# Fitting a nanobody to a bacterial glutaredoxin

How does one binder satisfy a surface that mixes oily rings, charged side chains and exposed backbone? The rings need shelter from water, while any polar group buried along with them needs a new partner. That is the problem posed by this site on a glutaredoxin family protein from Betaproteobacteria. All structures and binding effects described here are computed, not measured.

The target sequence: MPSMKLTLLSRSCCHLCSDMEAALAPLVDEFGVELEVLDVDDDAALLEVYDELVPVLLHDGVELCHYFLDVGRVRDHLRAMSSPIARQPSPSPSANGS

The starting nanobody: QVQLVESGGGLVQAGGSLRLSCAASGRTFSKYIMAWFRQAPGKEREFVAAVERGGTTYYADSVKGRFTISRDNAKNTVFLQMNSLKPEDTAVYYCAAIDISRRYGGSINDYYWGQGTQVTVSS

A model of the two together, with the target as the first chain:
Amino acid sequence: MPSMKLTLLSRSCCHLCSDMEAALAPLVDEFGVELEVLDVDDDAALLEVYDELVPVLLHDGVELCHYFLDVGRVRDHLRAMSSPIARQPSPSPSANGS
Amino acid sequence: QVQLVESGGGLVQAGGSLRLSCAASGRTFSKYIMAWFRQAPGKEREFVAAVERGGTTYYADSVKGRFTISRDNAKNTVFLQMNSLKPEDTAVYYCAAIDISRRYGGSINDYYWGQGTQVTVSS
């Protein structure tokens, strides 16, 4: 099952972080992506880089946005990764409940 | 710790413009992200626009190109210029100050809210 993974860098007691996670839900559903949520306070390397930037949304280490969800940019990015060229036919079935 | 008072709301015809103002009291206005949210009847409060201390701006897709947020740090004031208004923009508009300072411990509220100002766009 080919699925994209987005990473949300977050921390506890962070209303901006919970708001971004909630705003991501429609995009996660639309594209069938896996959302990984990491607490920056649990990883010194993440903390060193991202302490003042959370929430941060990443794909493969590349920042898509921080503080507020940029829906248009994220949707465009996910579409590009889902293009017919990038999504070659696979013997593994796509998840399909239709 | 910060008090916010919105003004400038009212009734306007579709296609018209309004400018909202939010006056902040408090010693630390310059450290906050300042933002506008809105809530239409029967809907959840939604993000509209934000501006950081250094001037970087953020907009919801539904308002990009029509609304402009700005701040005057010397006067502790944030503005929302709303152009090309649509009936869908009808809502109570809330000013918010957002503290992104790092905190440890239990749950905290990162937002400080104003009382809201009504914007009504008639067709």
């Amino acid at each position: 099952m080919p699925s994209m993974k987005l990473t949300l860098l977050s921390r506890s007691c962070c209303h901006l972080c919970s708001d971004m996670e909630a705003a991501l839900a429609p995009l996660v559903d639309e594209f069938g992506v896996e959302l990984e949520v990491l607490d920056v306070d649990d990883d010194a390397a993440l903390l060193e880089v991202y302490d003042e930037l959370v929430p941060v949304l990443l794909h493969d280490g590349v920042e898509l946005c921080h503080y507020f969800l940029d829906v248009g940019r994220v949707r465009d990015h996910l579409r590009a990764m889902s293009s017919p060229i990038a999504r070659q036919p696979s013997p593994s079935p796509s998840a399909n409940g239709s | 710790q910060v008090q916010l008072v919105e003004s400038g709301g009212g009734l306007v015809q579709a296609g018209g413009s309004l400018r909202l103002s939010c006056a902040a009291s408090g010693r630390t206005f310059s450290k906050y992200i300042m933002a506008w949210f809105r809530q239409a009847p029967g809907k959840e409060r939604e993000f509209v626009a934000a501006v950081e201390r250094g001037g970087t701006t953020y907009y919801a897709d539904s308002v990009k190109g029509r609304f402009t947020i700005s701040r005057d740090n010397a006067k502790n004031t944030v503005f929302l210029q709303m152009n090309s208004l649509k009936p869908e923009d009808t809502a109570v508009y809330y000013c918010a100050a957002i503290d992104i300072s790092r905190r440890y411990g239990g749950s905290i509220n990162d937002y400080y809210w104003g009382q809201g100002t009504q914007v009504t766009v008639s067709s």

Residues are numbered sequentially along each chain, without an antibody numbering scheme, and mutations always belong to the binder.

At the start, binder I33, F47, A50, Y58, I98 and I100 gather around the target's aromatic loop residues Y67 and F68. The binder's third binding loop, CDR3, also reaches target R11 and C13 in another loop, and H15 and L16 at the start of a helix. This design is the first running best.

1. Q: Binder I33 rests on target Y67 and F68, binder E52 grazes target H66 and Y67, binder G106 grazes target C13, and binder G105 has no stable partner. What do I33F, E52L, G105R and G106H do together? A: Predicted affinity decreases sharply, and no reliable bound arrangement emerges. Crowding by larger side chains is plausible, but no single mutation can be blamed.

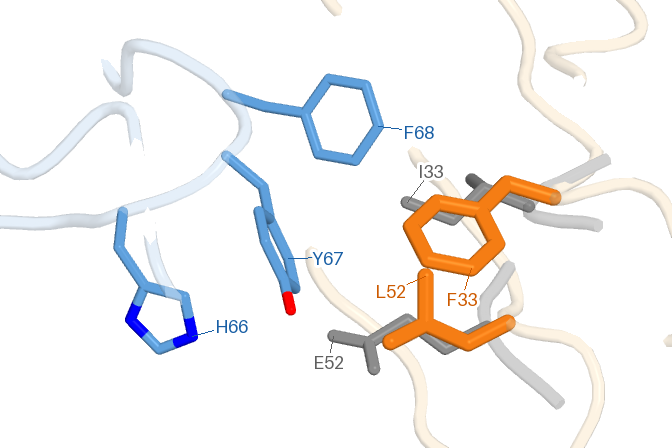
I33F and E52L beside target H66, Y67 and F68, with old side chains gray, new ones orange and target residues blue. Throughout, dashed lines are the polar contacts of just the one model drawn; the discussion ignores those that don't recur across predictions.

2. Q: Binder R102 forms salt bridges with target D41 and D51 and touches L47 and the like-charged R11, while binder N109 brushes target H15. How do R102I and N109R fare? A: The prediction is about level, so the running best stays. I102 only grazes target R11, R109 has no steady partner, and binder D110 gains a hydrogen bond to target H15. Relief from repulsion may offset the lost salt bridges.

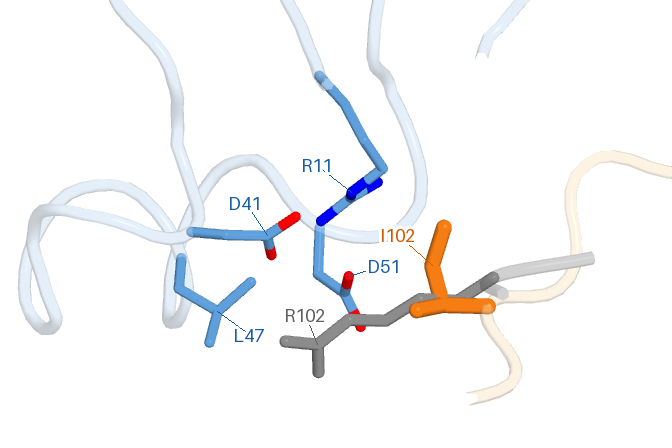
R102I with target R11, D41, L47 and D51.

3. Q: In CDR2, binder A50 lies against target F68, and in CDR3, S107 skims target C13. What follows from A50P and S107G? A: The variant comes out behind in the prediction. Both positions keep their contacts, but binder D61 loses its hydrogen bond to the target G72 backbone, and binder I98 leaves target F68. Altered backbone flexibility may shift the fit.

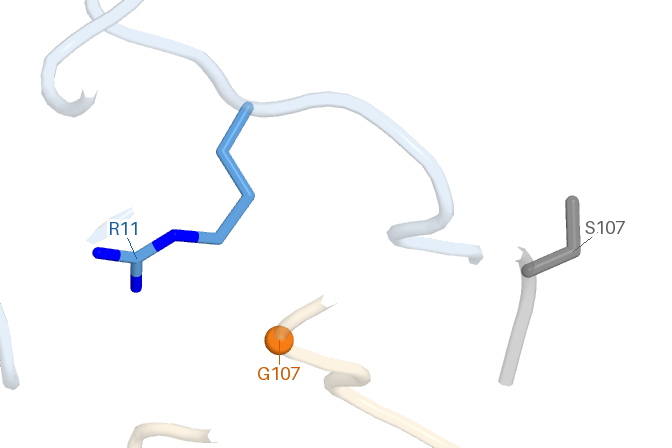
S107G near target R11, with the old binder laid onto the new pose.

4. Q: Binder Y111 covers target H15 and L16 and hydrogen-bonds to D19, while binder N109 lightly touches target H15. What about N109T with Y111S? A: This is expected to be a much weaker binder. No dependable complex is predicted, possibly because serine cannot replace tyrosine's broad ring and long reach.

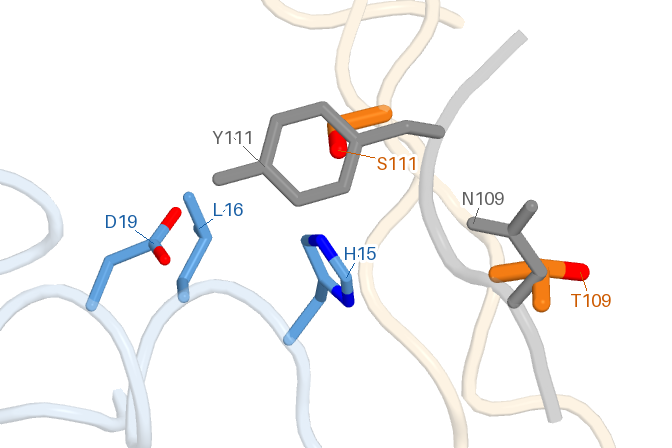
N109T and Y111S with target H15, L16 and D19.

5. Q: Binder I33, in CDR1, contacts target Y67 and F68, whereas binder G105 makes no lasting contact. What happens with I33T and G105S? A: Predicted affinity decreases steeply, and the binder's placement becomes uncertain. Threonine's hydroxyl may be a poor match for the two rings, though G105S could also contribute.

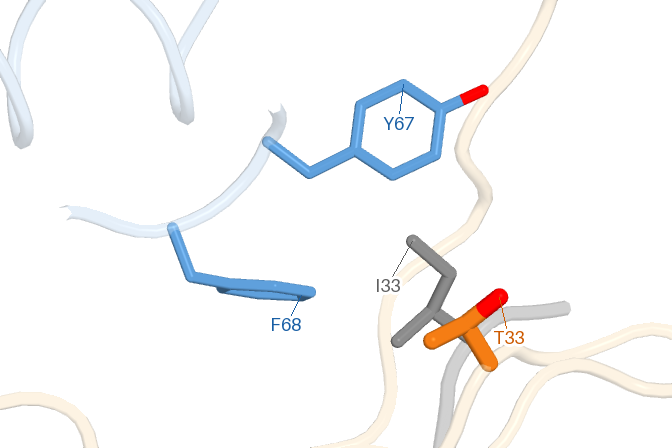
I33T with target Y67 and F68.

6. Q: Binder Y58, in CDR2, leans on target Y67 and F68, and binder R102 still bridges to target D41 and D51 beside R11. How do Y58H and R102S compare? A: The variant comes out ahead in the prediction and becomes the running best. H58 contacts target H66 and F68, S102 hydrogen-bonds to target D51, and binder E52 gains a hydrogen bond to target H66. The smaller ring may let CDR2 settle, while serine keeps a polar contact without repelling target R11.

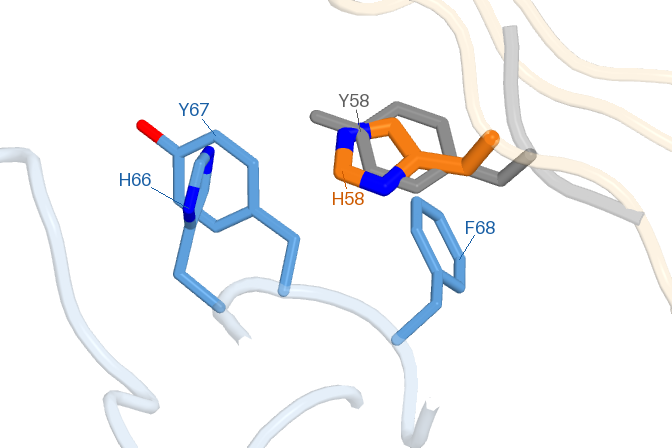
Y58H with target H66, Y67 and F68.

7. Q: Binder N109 now hydrogen-bonds through its backbone to target H15, which binder D110 only brushes. What do N109D and D110W bring? A: Predicted affinity increases, and both are carried forward. D109 nestles against target C14 and H15, hydrogen-bonding to the H15 side chain and the backbone of H15 and L16. W110 has no steady contact, and binder Y111 loses contacts with target H15 and D19. Aspartate probably caps the helix, whose first backbone NH groups welcome a negative charge.

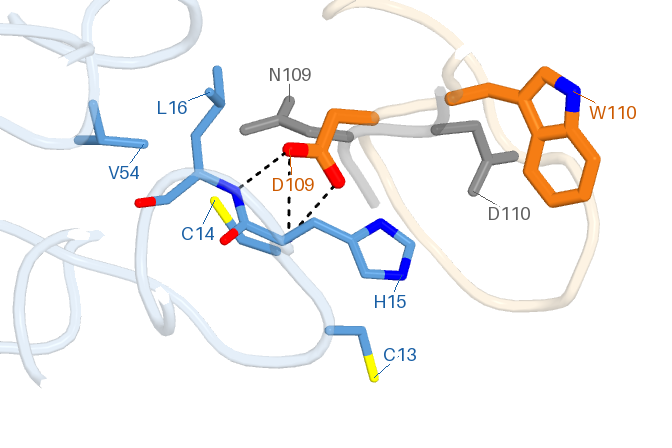
N109D and D110W with target C13, C14, H15, L16 and V54.

8. Q: Binder I33, A50 and I100 surround the target's Y67 and F68, while the target's own E52 touches binder I100 and, faintly, S101. What results from I33L, A50P, I100L and S101P? A: The variant falls far behind in the prediction. Both leucines touch target Y67 and P101 engages target R11 and C14, but L33 and P50 miss target F68, and binder E52 and H58 lose contacts with target H66. The new contacts apparently cannot repay those losses.

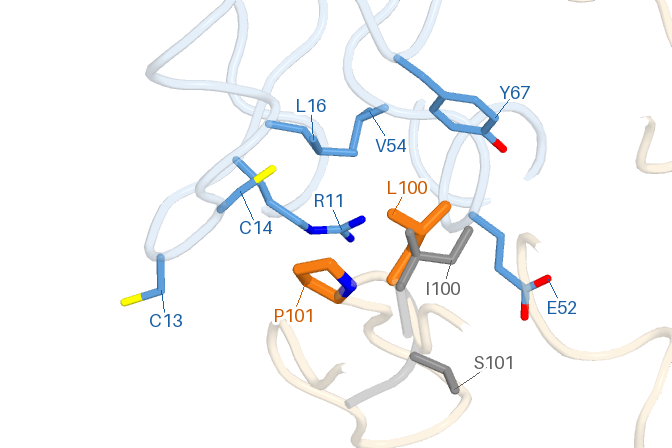
I100L and S101P with target residues including R11, C14, E52 and Y67.

9. Q: Binder E52 hydrogen-bonds to target H66 and rests on Y67, while binder S101 skims target E52. Where do E52P and S101V lead? A: A much weaker binder is expected. P52 still touches target Y67, V101 has no regular partner, and binder H58 gains a bond to the target H66 backbone. Proline cannot supply glutamate's hydrogen bond and may also strain CDR2.

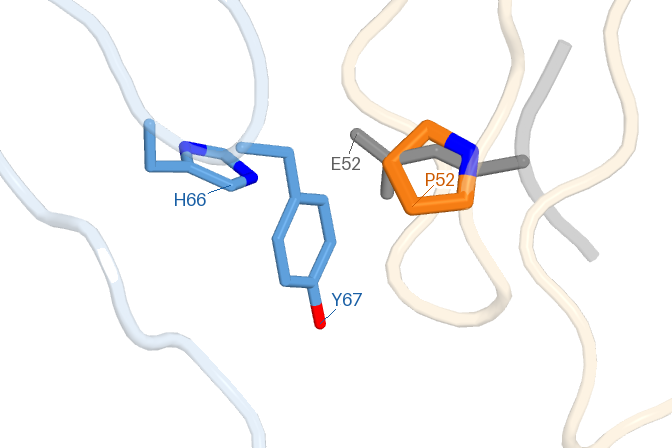
Binder E52P with target H66 and Y67.

10. Q: Binder I100 contacts target E52 and Y67, and binder D109 holds the start of the target helix. What is the effect of I100V and D109T? A: Predicted affinity decreases. V100 retains only target Y67. T109 keeps hydrogen bonds to the backbone of target H15 and L16 but loses those to the H15 side chain. Shorter reach and the missing charge may both matter.

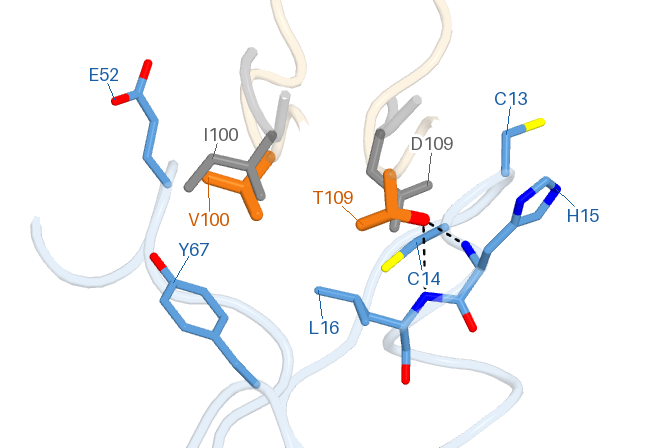
D109T and I100V with target C13, C14, H15, L16, E52 and Y67.

11. Q: Binder E52 engages target H66 and Y67, while binder S107 just reaches target C13 and H15. How does E52L with S107K turn out? A: It lands far behind in the prediction, without a trustworthy bound structure. Leucine's side chain cannot hydrogen-bond to target H66, a possible cause, though the lysine's part is unknown.

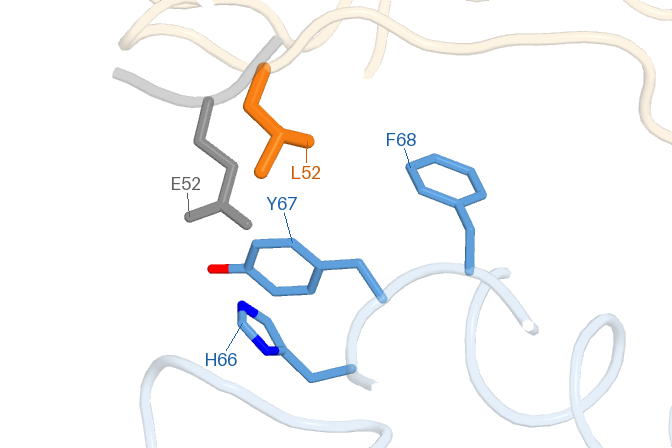
Binder E52L with target H66, Y67 and F68.

12. Q: Binder K31 has no stable contact, I33 meets the target's aromatic pair, and S107 grazes target C13 and H15. Binder I108 touches target R11 and C14 and shares a backbone hydrogen bond with C13. What do K31T, I33L, S107Y and I108S do? A: This is expected to be a stronger binder, and it becomes the running best. Y107 lies against target C13 and H15, S108 keeps the backbone bond and target R11, L33 holds both rings, and T31 stays unengaged. Tyrosine's added surface is a plausible contributor, although nothing isolates it.

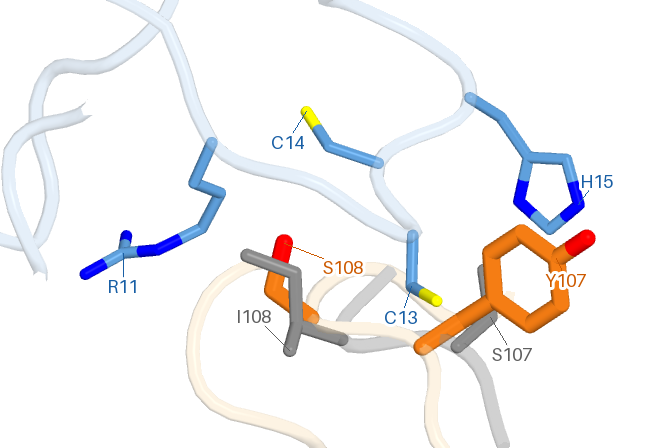
I108S and S107Y with target R11, C13, C14 and H15.

13. Q: Binder R53 and G54, in CDR2, make no consistent target contact. What comes of R53S and G54D? A: Predicted affinity decreases greatly. Neither new residue engages the target, yet binder Y107, S108 and D109 lose packing against target H15, R11 and C14, respectively. Local contacts do not explain this, and a change in loop shape or charge is only a guess.

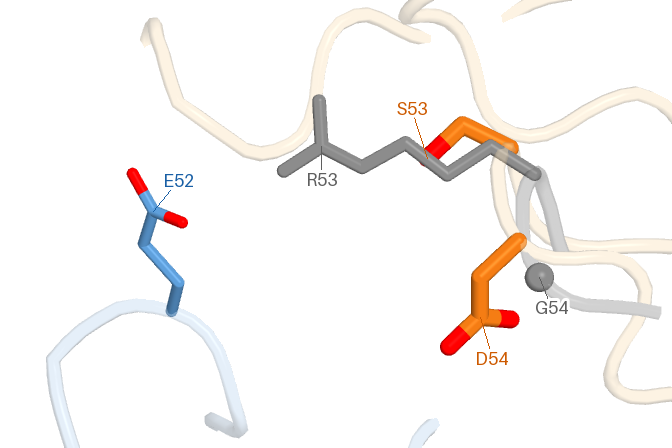
R53S and G54D with target E52.

14. Q: Binder L33 sits against target Y67 and F68, and binder Y111 again touches target H15. How do L33S and Y111R perform? A: The variant is expected to bind far more weakly. No convincing complex forms in the prediction, perhaps because nonpolar packing is stripped from two parts of the interface at once.

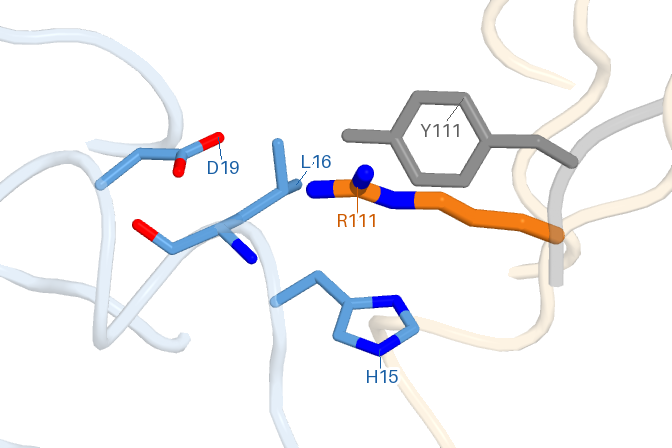
Y111R with target H15, L16 and F68.

15. Q: Binder L33 covers the target's aromatic pair, while binder Y107, S108 and D109 line the target stretch from R11 to L16. What if L33I, Y107S, S108I and D109N restore their starting residues? A: The variant comes out behind in the prediction. I33 keeps both rings, but S107 and I108 merely graze target C13, and N109 bonds to the backbone of target H15 without reaching that of L16. The cost probably lies in CDR3.

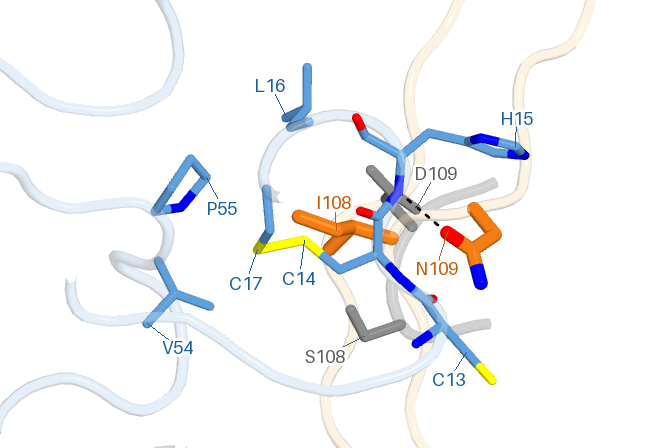
D109N and S108I with target residues including C13, C14, H15 and L16.

16. Q: Binder E52 hydrogen-bonds to target H66, and binder D109 to the backbone of target H15 and L16. What happens when E52P and D109T are combined? A: Predicted affinity decreases sharply, leaving no reliable structure to inspect. Disturbing two polar anchors together is a likely reason.

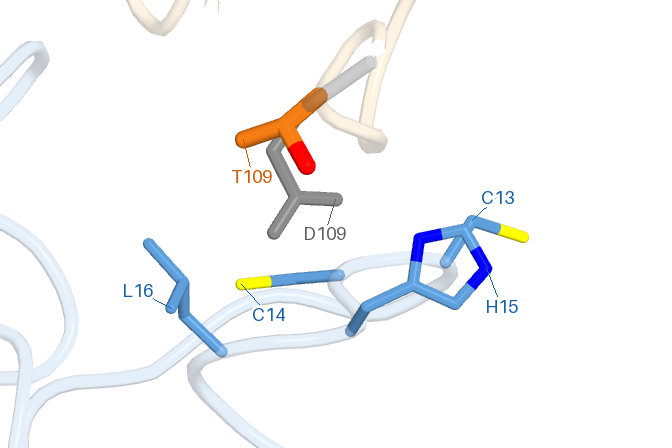
D109T with target C13, C14, H15 and L16, the variant laid onto the earlier design's pose.

17. Q: Binder A50 touches target F68, and binder Y111 touches target H15. What do A50S and Y111F change? A: The variant trails far behind in the prediction, with no well-defined placement. A new hydroxyl beside target F68 may be unwelcome, or tyrosine's hydroxyl may matter in a way its current contacts do not reveal.

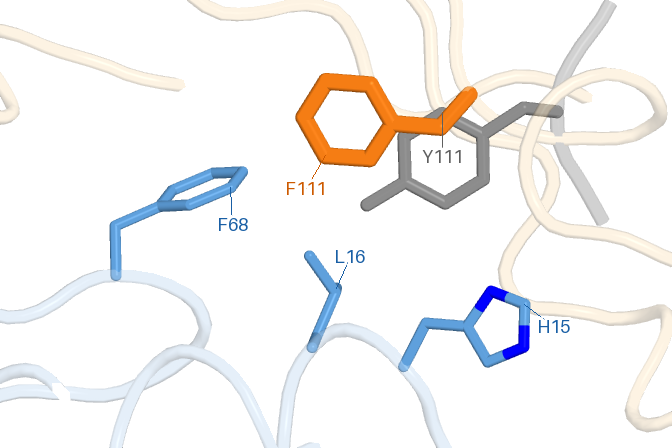
Y111F with target H15, L16 and F68.

The best design overall is variant 12, which carries K31T, I33L, Y58H, R102S, S107Y, I108S, N109D and D110W. It is expected to be a much stronger binder than the starting nanobody, and its interface is modelled with confidence.

Its sequence: QVQLVESGGGLVQAGGSLRLSCAASGRTFSTYLMAWFRQAPGKEREFVAAVERGGTTHYADSVKGRFTISRDNAKNTVFLQMNSLKPEDTAVYYCAAIDISSRYGGYSDWYYWGQGTQVTVSS

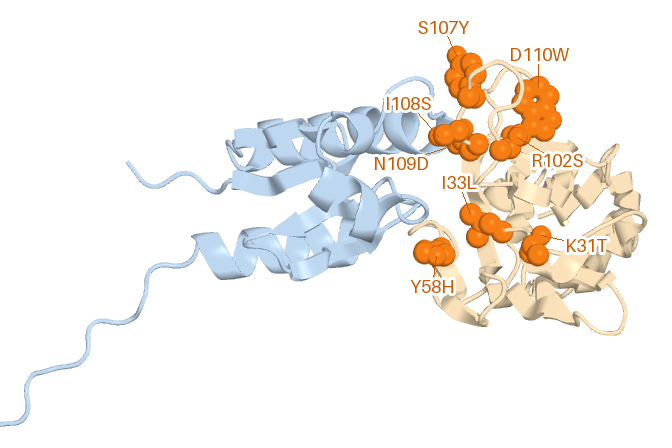
The whole final complex, with the target pale blue, the binder pale orange and side chains that differ from the start as orange spheres.

Around target Y67 and F68, the predictions favor a nonpolar cradle: leucine or isoleucine at binder position 33, with F47, A50 and I100. At its edge, binder E52 and H58 engage target H66, and binder K64 pairs with target D70. Near the start of the target helix, they favor aspartate at binder position 109 to accept backbone hydrogen bonds, tyrosines at 107 and 111 against target H15, and a backbone bond from 108 to target C13. The salt bridges of binder R102 appear dispensable.

The predictions disfavor polar or aromatic residues at binder position 33, proline or serine at 50, and replacement of binder E52, D109 or Y111. Even binder R53 and G54, which lack steady contacts, seem best left alone. Because every variant combines mutations, these preferences are inferences from patterns, and no single residue's contribution is established.